The target is the flagellar secretion chaperone FliS from Myxococcia: MHNPYQSSRVLTADRGQLLLMLYDGALRFNGQAVDEIGRGQYLKALPYMRRVMAIVQELSAMLDHSRAPEICANLERLYQFVLDRIVAAQTDRSAKPLADVTRILGDLRQTWQEALEKANDKKPMERTG

The starting binder is a 122-residue nanobody: QVQLQESGGGLVQAGGSLRLSCAVSGSLSSLSIMDWYRQAPGKQRELVASLIGRSRTQYADSVKGRFTITRDNAKNTVYLQMNSLKPEDTAVYYCHADRVSNLEGLEVVEYWGQGTQVTVSS

A model of the two together, with the target as the first chain:
Amino acid sequence: MHNPYQSSRVLTADRGQLLLMLYDGALRFNGQAVDEIGRGQYLKALPYMRRVMAIVQELSAMLDHSRAPEICANLERLYQFVLDRIVAAQTDRSAKPLADVTRILGDLRQTWQEALEKANDKKPMERTG
Amino acid sequence: QVQLQESGGGLVQAGGSLRLSCAVSGSLSSLSIMDWYRQAPGKQRELVASLIGRSRTQYADSVKGRFTITRDNAKNTVYLQMNSLKPEDTAVYYCHADRVSNLEGLEVVEYWGQGTQVTVSS
């Protein structure tokens, strides 16, 4: 296995389940922002966008740069890009930049899910017969 | 339960300053977003300043460079420092907060204060 996103090597604590919950929450709030903008309800979309930003800052705070500095630097750049796209959506009053947020956070969520499943497959198990 | 209470509003001459306070009953550190909104008579409520997560701030264009949002966790209080006030800043100012729980299913609870009047005379 060559997945560089092992949670115990990237996070300040092994909080894999919390990590997936944060990605899922950010994706849900981002989708709600997209929906409200699509209904012409930009003011209602603003709190959802701010909630995504708060979650992304929490994701950034979970990184342990001392153990996997290159991976953490790459993740930090992606998180900063996500924050920039949310600001662009606010400036433009448009859902278009939020598509990048969905794509990036979705891809990262999938990568983490796969890494966590592989870690569980390697746990010791009793065998009979 | 979290409750928000604003104070510090009042009458001030144009060019003056005020500091609004939002006292939080409960844990300020559990709140993910702290905002100030304002509503002038006959106008829609508008976001003035937002403190998002740990350190990100955002401001309405009309107040950038004049208003500053800050937090004091020891006093469990959020502030809005308002400088170079203009008659156009006259409004009821509301403190608002989100708590985004990291429990299963991520819940959001919103809190609003009662509002404090700021009046800027020319």
């Amino acid at each position: 296995m060559h997945n560089p996103y092992q949670s115990s090597r990237v996070l300040t604590a092994d909080r894999g389940q919390l990590l997936l919950m944060l990605y899922d929450g950010a994706l849900r709030f981002n989708g709600q922002a997209v929906d409200e903008i699509g209904r012409g309800q930009y003011l209602k979309a603003l709190p959802y966008m701010r909630r995504v930003m708060a979650i992304v800052q929490e994701l950034s705070a979970m990184l342990d740069h001392s153990r996997a500095p290159e991976i953490c630097a790459n993740l930090e750049r992606l998180y900063q890009f996500v924050l920039d796209r949310i600001v662009a959506a606010q400036t433009d009053r448009s859902a278009k930049p939020l598509a990048d947020v969905t794509r990036i956070l979705g891809d990262l969520r999938q990568t983490w899910q796969e890494a966590l499943e592989k870690a569980n497959d390697k746990k010791p198990m009793e065998r009979t017969g | 339960q979290v409750q928000l209470q604003e104070s510090g509003g009042g009458l001030v001459q144009a060019g003056g300053s005020l500091r609004l306070s939002c006292a939080v009953s409960g844990s300020l550190s559990s709140l993910s977003i702290m905002d100030w909104y304002r509503q002038a008579p006959g106008k829609q409520r508008e976001l003035v300043a937002s403190l998002i997560g740990r350190s990100r701030t955002q401001y309405a264009d009309s107040v950038k460079g004049r208003f500053t949002i800050t937090r004091d966790n020891a006093k469990n209080t959020v502030y809005l420092q308002m400088n170079s006030l203009k008659p156009e800043d006259t409004a009821v100012y509301y403190c608002h907060a989100d708590r985004v729980s990291n429990l299963e299913g991520l819940e959001v609870v919103e809190y609003w204060g009662q509002g404090t009047q700021v009046t800027v005379s020319s």

Residues are numbered sequentially along each chain, not by an antibody scheme. The site is helical. Target Arg50 meets binder Asp35, Tyr37 and Leu47, while target Arg51 forms salt bridges with binder Asp98 and Glu110. The binder's CDR2 loop lies against target Met53, Ala54, Gln57 and Ala61 and reaches Leu83 and Gln90, and CDR3 covers target Gly25, Arg28 and Phe29. All structures and binding changes here are computed, not measured.

Is a mutant of the starting binder with serine 32 to valine and asparagine 102 to tryptophan affinity-enhancing, affinity-reducing or neutral? Neutral, by prediction. In CDR1, valine only grazes target Ala54, as serine does. In CDR3, tryptophan exchanges the asparagine's contact with target Leu18 for Leu22 and Ile55, so the large ring finds hydrophobic partners without evident gain. The starting binder remains the working design.

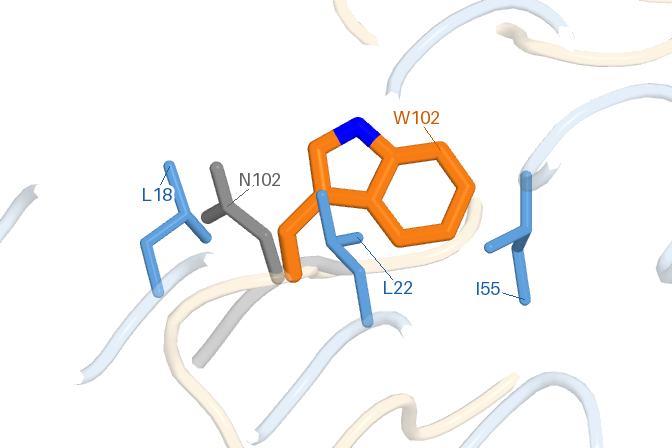
Asparagine 102 to tryptophan, with the old side chain gray, the new one orange, and target Leu18, Leu22 and Ile55 blue. Only one of the repeated predictions is pictured each time, with dashes for its possible hydrogen bonds; some don't hold up in repeat predictions, and the text doesn't count them.

What happens to binding if we mutate binder glycine 53 to serine? Predicted binding gets weaker. This CDR2 glycine brushes target Ala54 and Gln57. Serine rests against that glutamine, and binder Ile33 gains contact with target Ala54. These added contacts do not explain the decline, and the mutation is dropped.

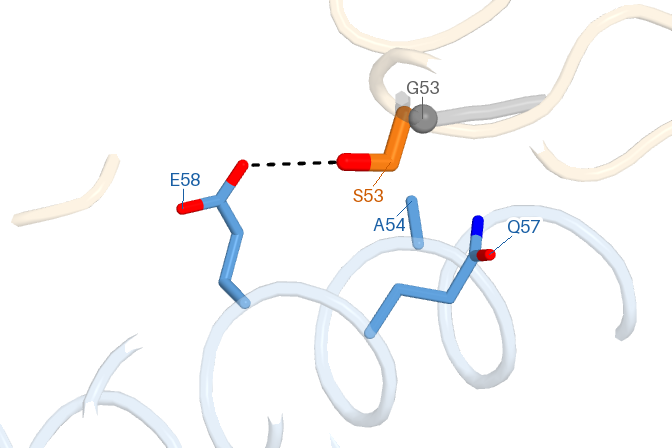
Glycine 53 to serine, beside target Ala54, Gln57 and Glu58.

True or false: serine 50 to aspartate with leucine 106 to tyrosine makes the nanobody a weaker binder. True, it is predicted to be weaker. In CDR2, aspartate turns a marginal contact with target Arg50 into a salt bridge. In CDR3, tyrosine lies against target Gly25 and Arg28, but the backbone hydrogen bond to Arg28 is lost. That loss may matter, or the new acid may sit poorly at an arginine already paired with binder Asp35. The effects cannot be separated, and neither mutation is kept.

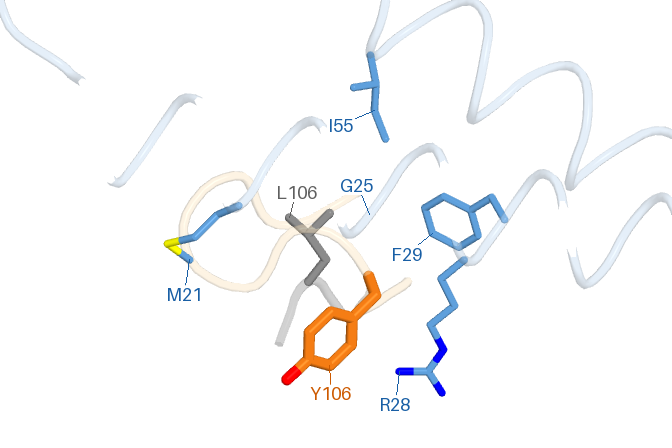
Leucine 106 to tyrosine, with target Met21, Gly25, Arg28, Phe29 and Ile55.

Suppose binder glutamine 58 were changed to tryptophan. Would this be a poorer binder? Yes, a far poorer one in the prediction. This CDR2 position gives up its hydrogen bond to target Gln90 for one to Thr91 and contact with Val87. Although binder Leu106 gains target Met21, binder Ile33 loses target Arg51, and binder Ile52 loses target Arg50 and Ala54. The bulky ring seems to shift the nanobody off its central contacts, so glutamine stays.

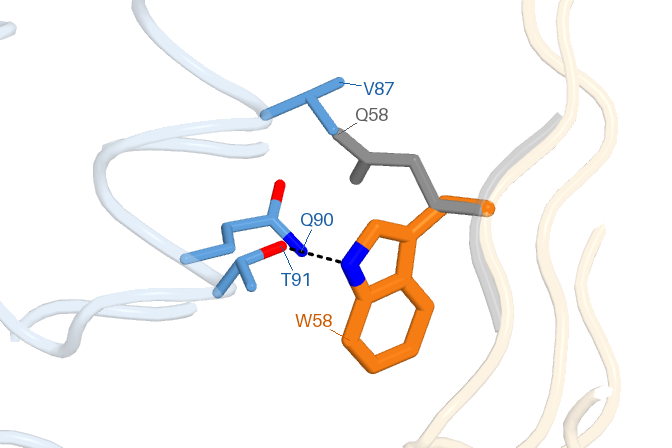
Glutamine 58 to tryptophan near target Val87, Gln90 and Thr91, with the old binder laid onto the new pose.

Is binding impaired by mutating binder asparagine 102 to glycine? Not at all; it is predicted to be enhanced. The contact with target Leu18 disappears and glycine only skims target Met21, but binder Leu106 now reaches target Leu22. Glycine's flexible backbone may let CDR3 settle more comfortably. This mutant becomes the working design.

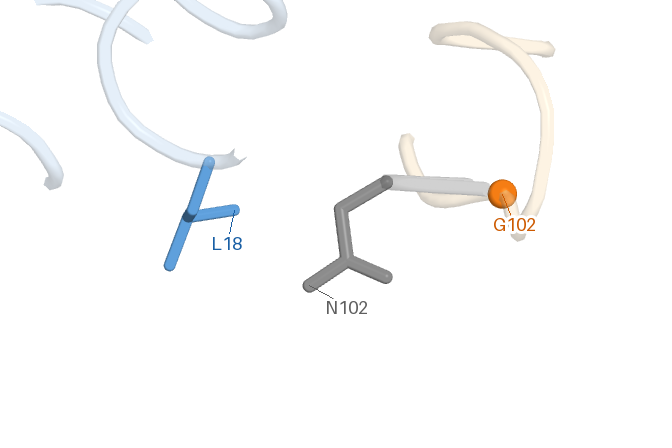
Asparagine 102 to glycine, beside target Leu18.

Does mutating binder isoleucine 52 to threonine enhance affinity, reduce it or leave it alone? It greatly reduces predicted affinity. The CDR2 isoleucine nestles against target Arg50, Met53 and Ala54, and its backbone hydrogen-bonds to target Gln57. The mutant cannot be placed reliably, so its contacts are unknown, but smaller, polar threonine probably fails to replace that hydrophobic packing. Isoleucine stays.

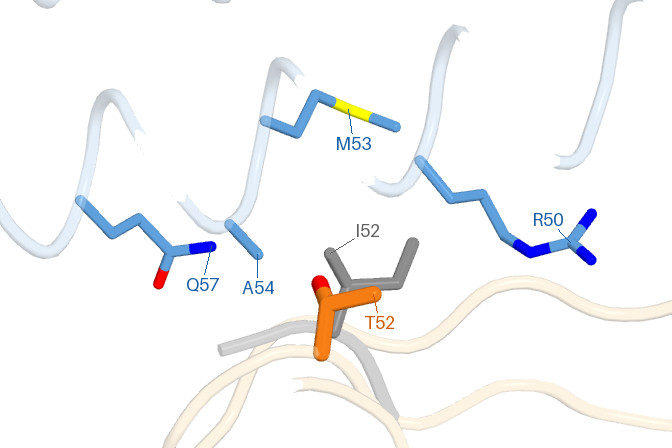
Isoleucine 52 to threonine, laid onto the earlier design's pose by target Arg50, Met53, Ala54 and Gln57.

What happens if we change binder arginine 54 to histidine? Very little; computed binding is roughly unchanged. In the working design, this CDR2 arginine forms a salt bridge with target Glu58, touches Ala61 and makes a backbone hydrogen bond to Gln57. Histidine merely grazes target Gln57, while binder Ile33 picks up target Ala54. The arginine's contacts appear dispensable, but the mutation offers no advantage and is not kept.

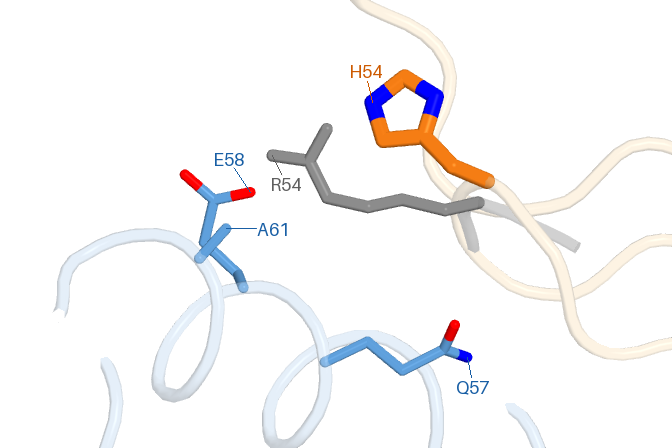
Arginine 54 to histidine, with target Gln57, Glu58 and Ala61.

True or false: leucine 106 to asparagine weakens the binder. False; its modelled binding barely shifts. Leucine touches target Met21, Leu22, Gly25 and Ile55 and makes a backbone hydrogen bond to Arg28. Asparagine only leans on target Arg28, and binder Ile33 again gains target Ala54. The leucine's broad packing apparently contributes little overall. The working design is unchanged.

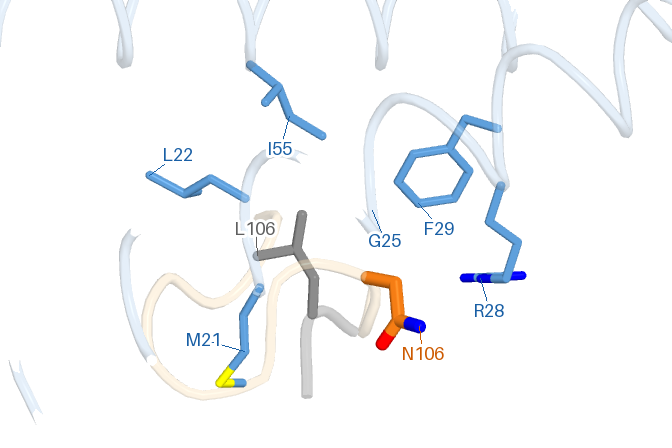
Leucine 106 to asparagine, with target Met21, Leu22, Gly25, Arg28, Phe29 and Ile55.

Suppose the nanobody carried glycine 53 to tyrosine and glutamate 107 to leucine. Would it become a poorer binder? No, it is predicted to be a better one. Tyrosine spreads across target Gln57, Glu58 and Ala61, whereas in CDR3 the leucine loses the glutamate's faint touch on target Arg28 and finds no lasting partner. Binder Ile33 gains target Ala54, and binder Arg56 gains target Gln57. Meanwhile binder Arg54 loses its bonds to target Gln57 and Glu58, and binder Leu106 leaves target Leu22. The ring may cover helix surface that serine could not, though neither mutation is tested alone. Both enter the working design.

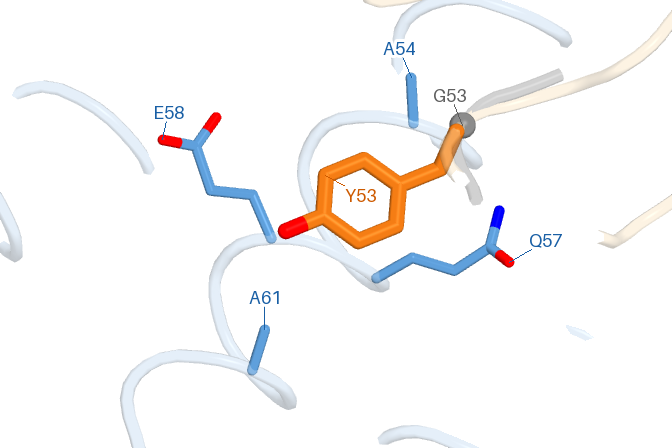
Glycine 53 to tyrosine, with target Ala54, Gln57, Glu58 and Ala61.

Is binding impaired by changing binder leucine 106 to serine? No, it is expected to be preserved. In the current working design, the leucine has no persistent contact with the target, and serine has none either. This fits the tolerance for asparagine seen earlier. Leucine is retained.

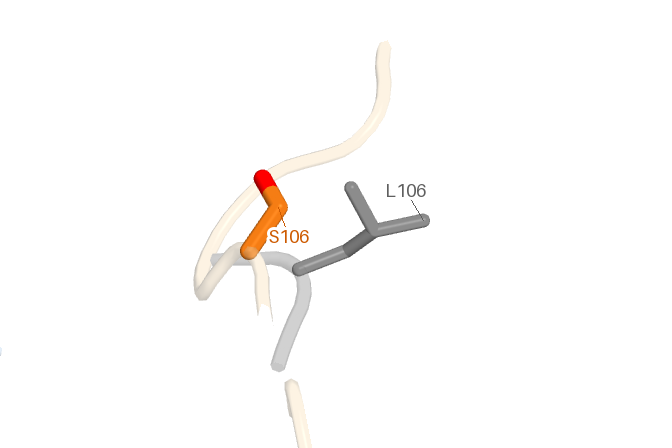
Leucine 106 to serine, with no target residue close enough to draw.

How would you classify the binder mutation serine 50 to arginine: enhancing, reducing or neutral? Strongly affinity-reducing, by prediction. Serine sits just within reach of target Arg50, and the mutant yields no trustworthy bound arrangement. A long, positive side chain would plausibly crowd and repel the target's arginine. Serine stays.

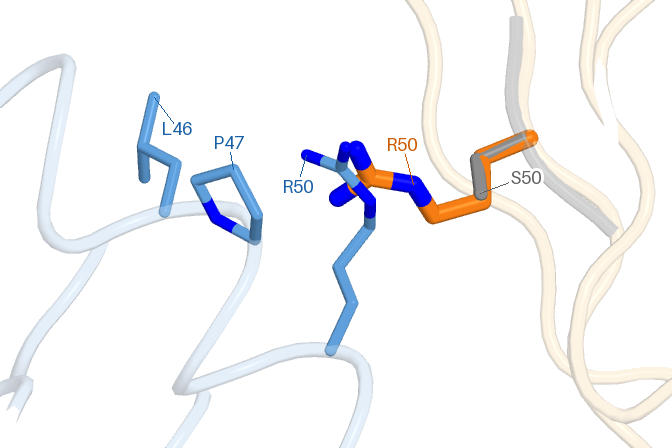
Serine 50 to arginine, laid onto the earlier design's pose near target Leu46, Pro47 and Arg50.

What happens to binding if we go with binder leucine 31 to isoleucine? It is predicted to improve. This CDR1 leucine has no stable partner, but isoleucine fits against target Ala54, Ile55 and Glu58. Binder Tyr53 adds contact with target Ala54 and a hydrogen bond to Glu58, and binder Leu106 regains target Leu22, while binder Val100 loses target Ile55. Since the side chains are isomers, shape is the likely cause: branching nearer the backbone may suit this helix face. The mutant becomes the working design.

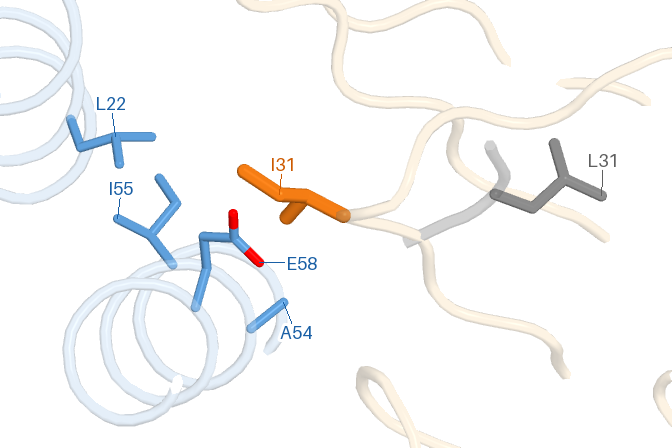
Leucine 31 to isoleucine near target Leu22, Ala54, Ile55 and Glu58, with the old binder laid onto the new pose.

True or false: aspartate 35 to glutamate makes the nanobody a weaker binder. True, and much weaker in the prediction. The salt bridge from CDR1 to target Arg50 survives, but binder Leu47 loses that arginine and binder Ile31 loses target Ala54 and Glu58, although binder Val100 recovers target Ile55. Keeping the charge pair with a longer side chain probably displaces the surrounding packing. Aspartate stays.

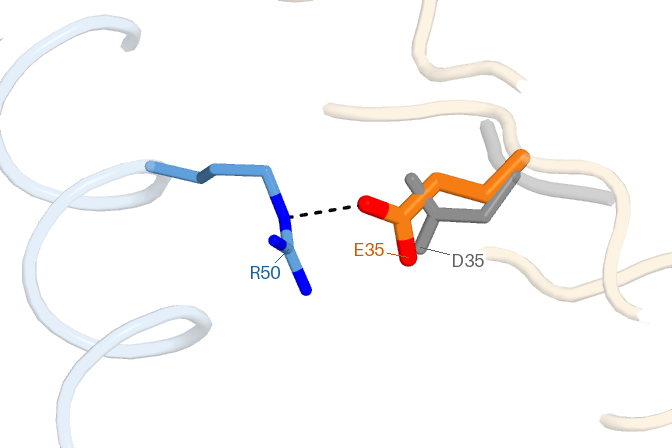
Aspartate 35 to glutamate, beside target Arg50.

Suppose we mutate binder tyrosine 53 to phenylalanine. Would this give a poorer binder? Yes, it is modelled as poorer. The ring still covers target Gln57, Glu58 and Ala61, but the hydrogen bond to Glu58 and the contact with Ala54 are gone. Only the hydroxyl differs, which suggests that it helps anchor the ring. Tyrosine stays.

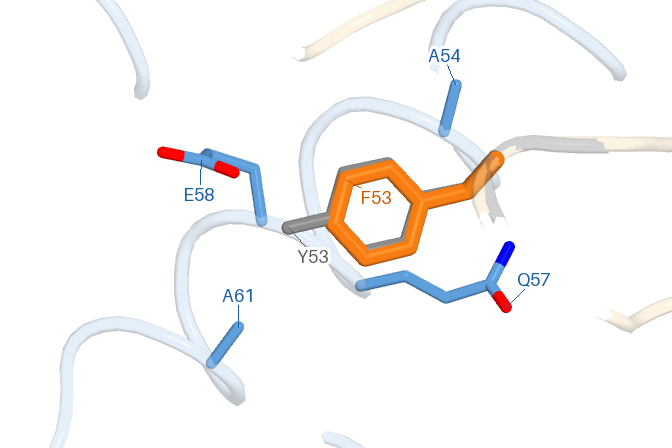
Tyrosine 53 to phenylalanine, with target Ala54, Gln57, Glu58 and Ala61.

Is binding impaired by combining the binder mutations isoleucine 31 to leucine and glutamine 58 to glutamate? Yes, predicted binding is severely impaired. Leucine forfeits the isoleucine's contacts, binder Tyr53 loses target Ala54 and its hydrogen bond to Glu58, and binder Leu106 loses target Leu22. Glutamate keeps the glutamine's contact with target Met53 and hydrogen bond to Gln90. Undoing the earlier gain probably accounts for some of the decline, but any cost of the new charge is not isolated. Neither mutation is kept.

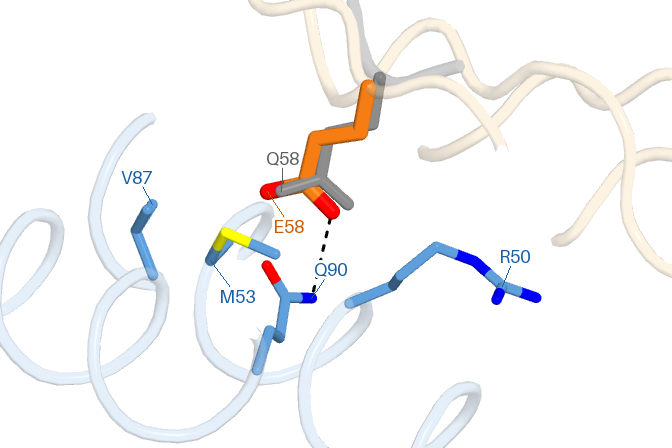
Glutamine 58 to glutamate, with target Arg50, Met53, Val87 and Gln90.

The best design overall carries leucine 31 to isoleucine, glycine 53 to tyrosine, asparagine 102 to glycine and glutamate 107 to leucine. Its interface is modelled with confidence, and it is predicted to bind far better than the starting nanobody.

Its sequence is: QVQLQESGGGLVQAGGSLRLSCAVSGSLSSISIMDWYRQAPGKQRELVASLIYRSRTQYADSVKGRFTITRDNAKNTVYLQMNSLKPEDTAVYYCHADRVSGLEGLLVVEYWGQGTQVTVSS

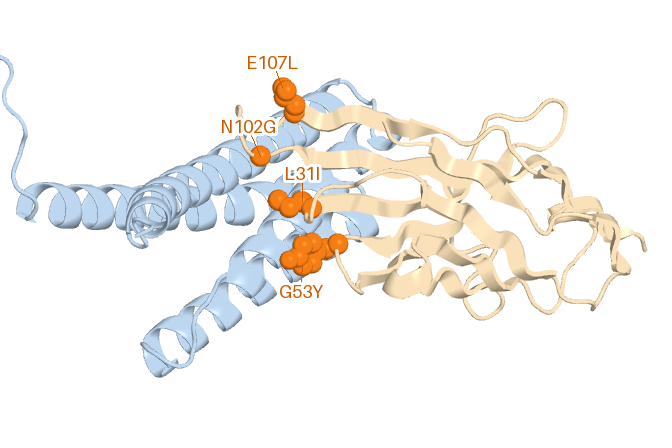
The final complex, with the target pale blue, the binder pale orange and side chains that differ from the start as orange spheres.

The predictions favor a binder fitted closely to the target helix running from Arg50 to Ala61. Target Arg50 is best met by the short acid of binder Asp35, alongside Tyr37 and Leu47. Binder Asp98 and Glu110 pair with target Arg51, though neither is varied here. Along that helix, the favored binder residues are branched, hydrophobic isoleucines at 31 and 52, and a tyrosine at 53 whose hydroxyl reaches target Glu58. Elsewhere on the binder, they are small serine at 50, glutamine at 58 and glycine at 102, while positions 54 and 106 tolerate smaller polar replacements.

The changes to avoid in the binder are a longer acid at 35, arginine at 50, threonine at 52, serine or phenylalanine at 53, and tryptophan at 58. Above all, the predictions favor preserving the snug packing around target Arg50 and Ala54 over adding contacts at its expense.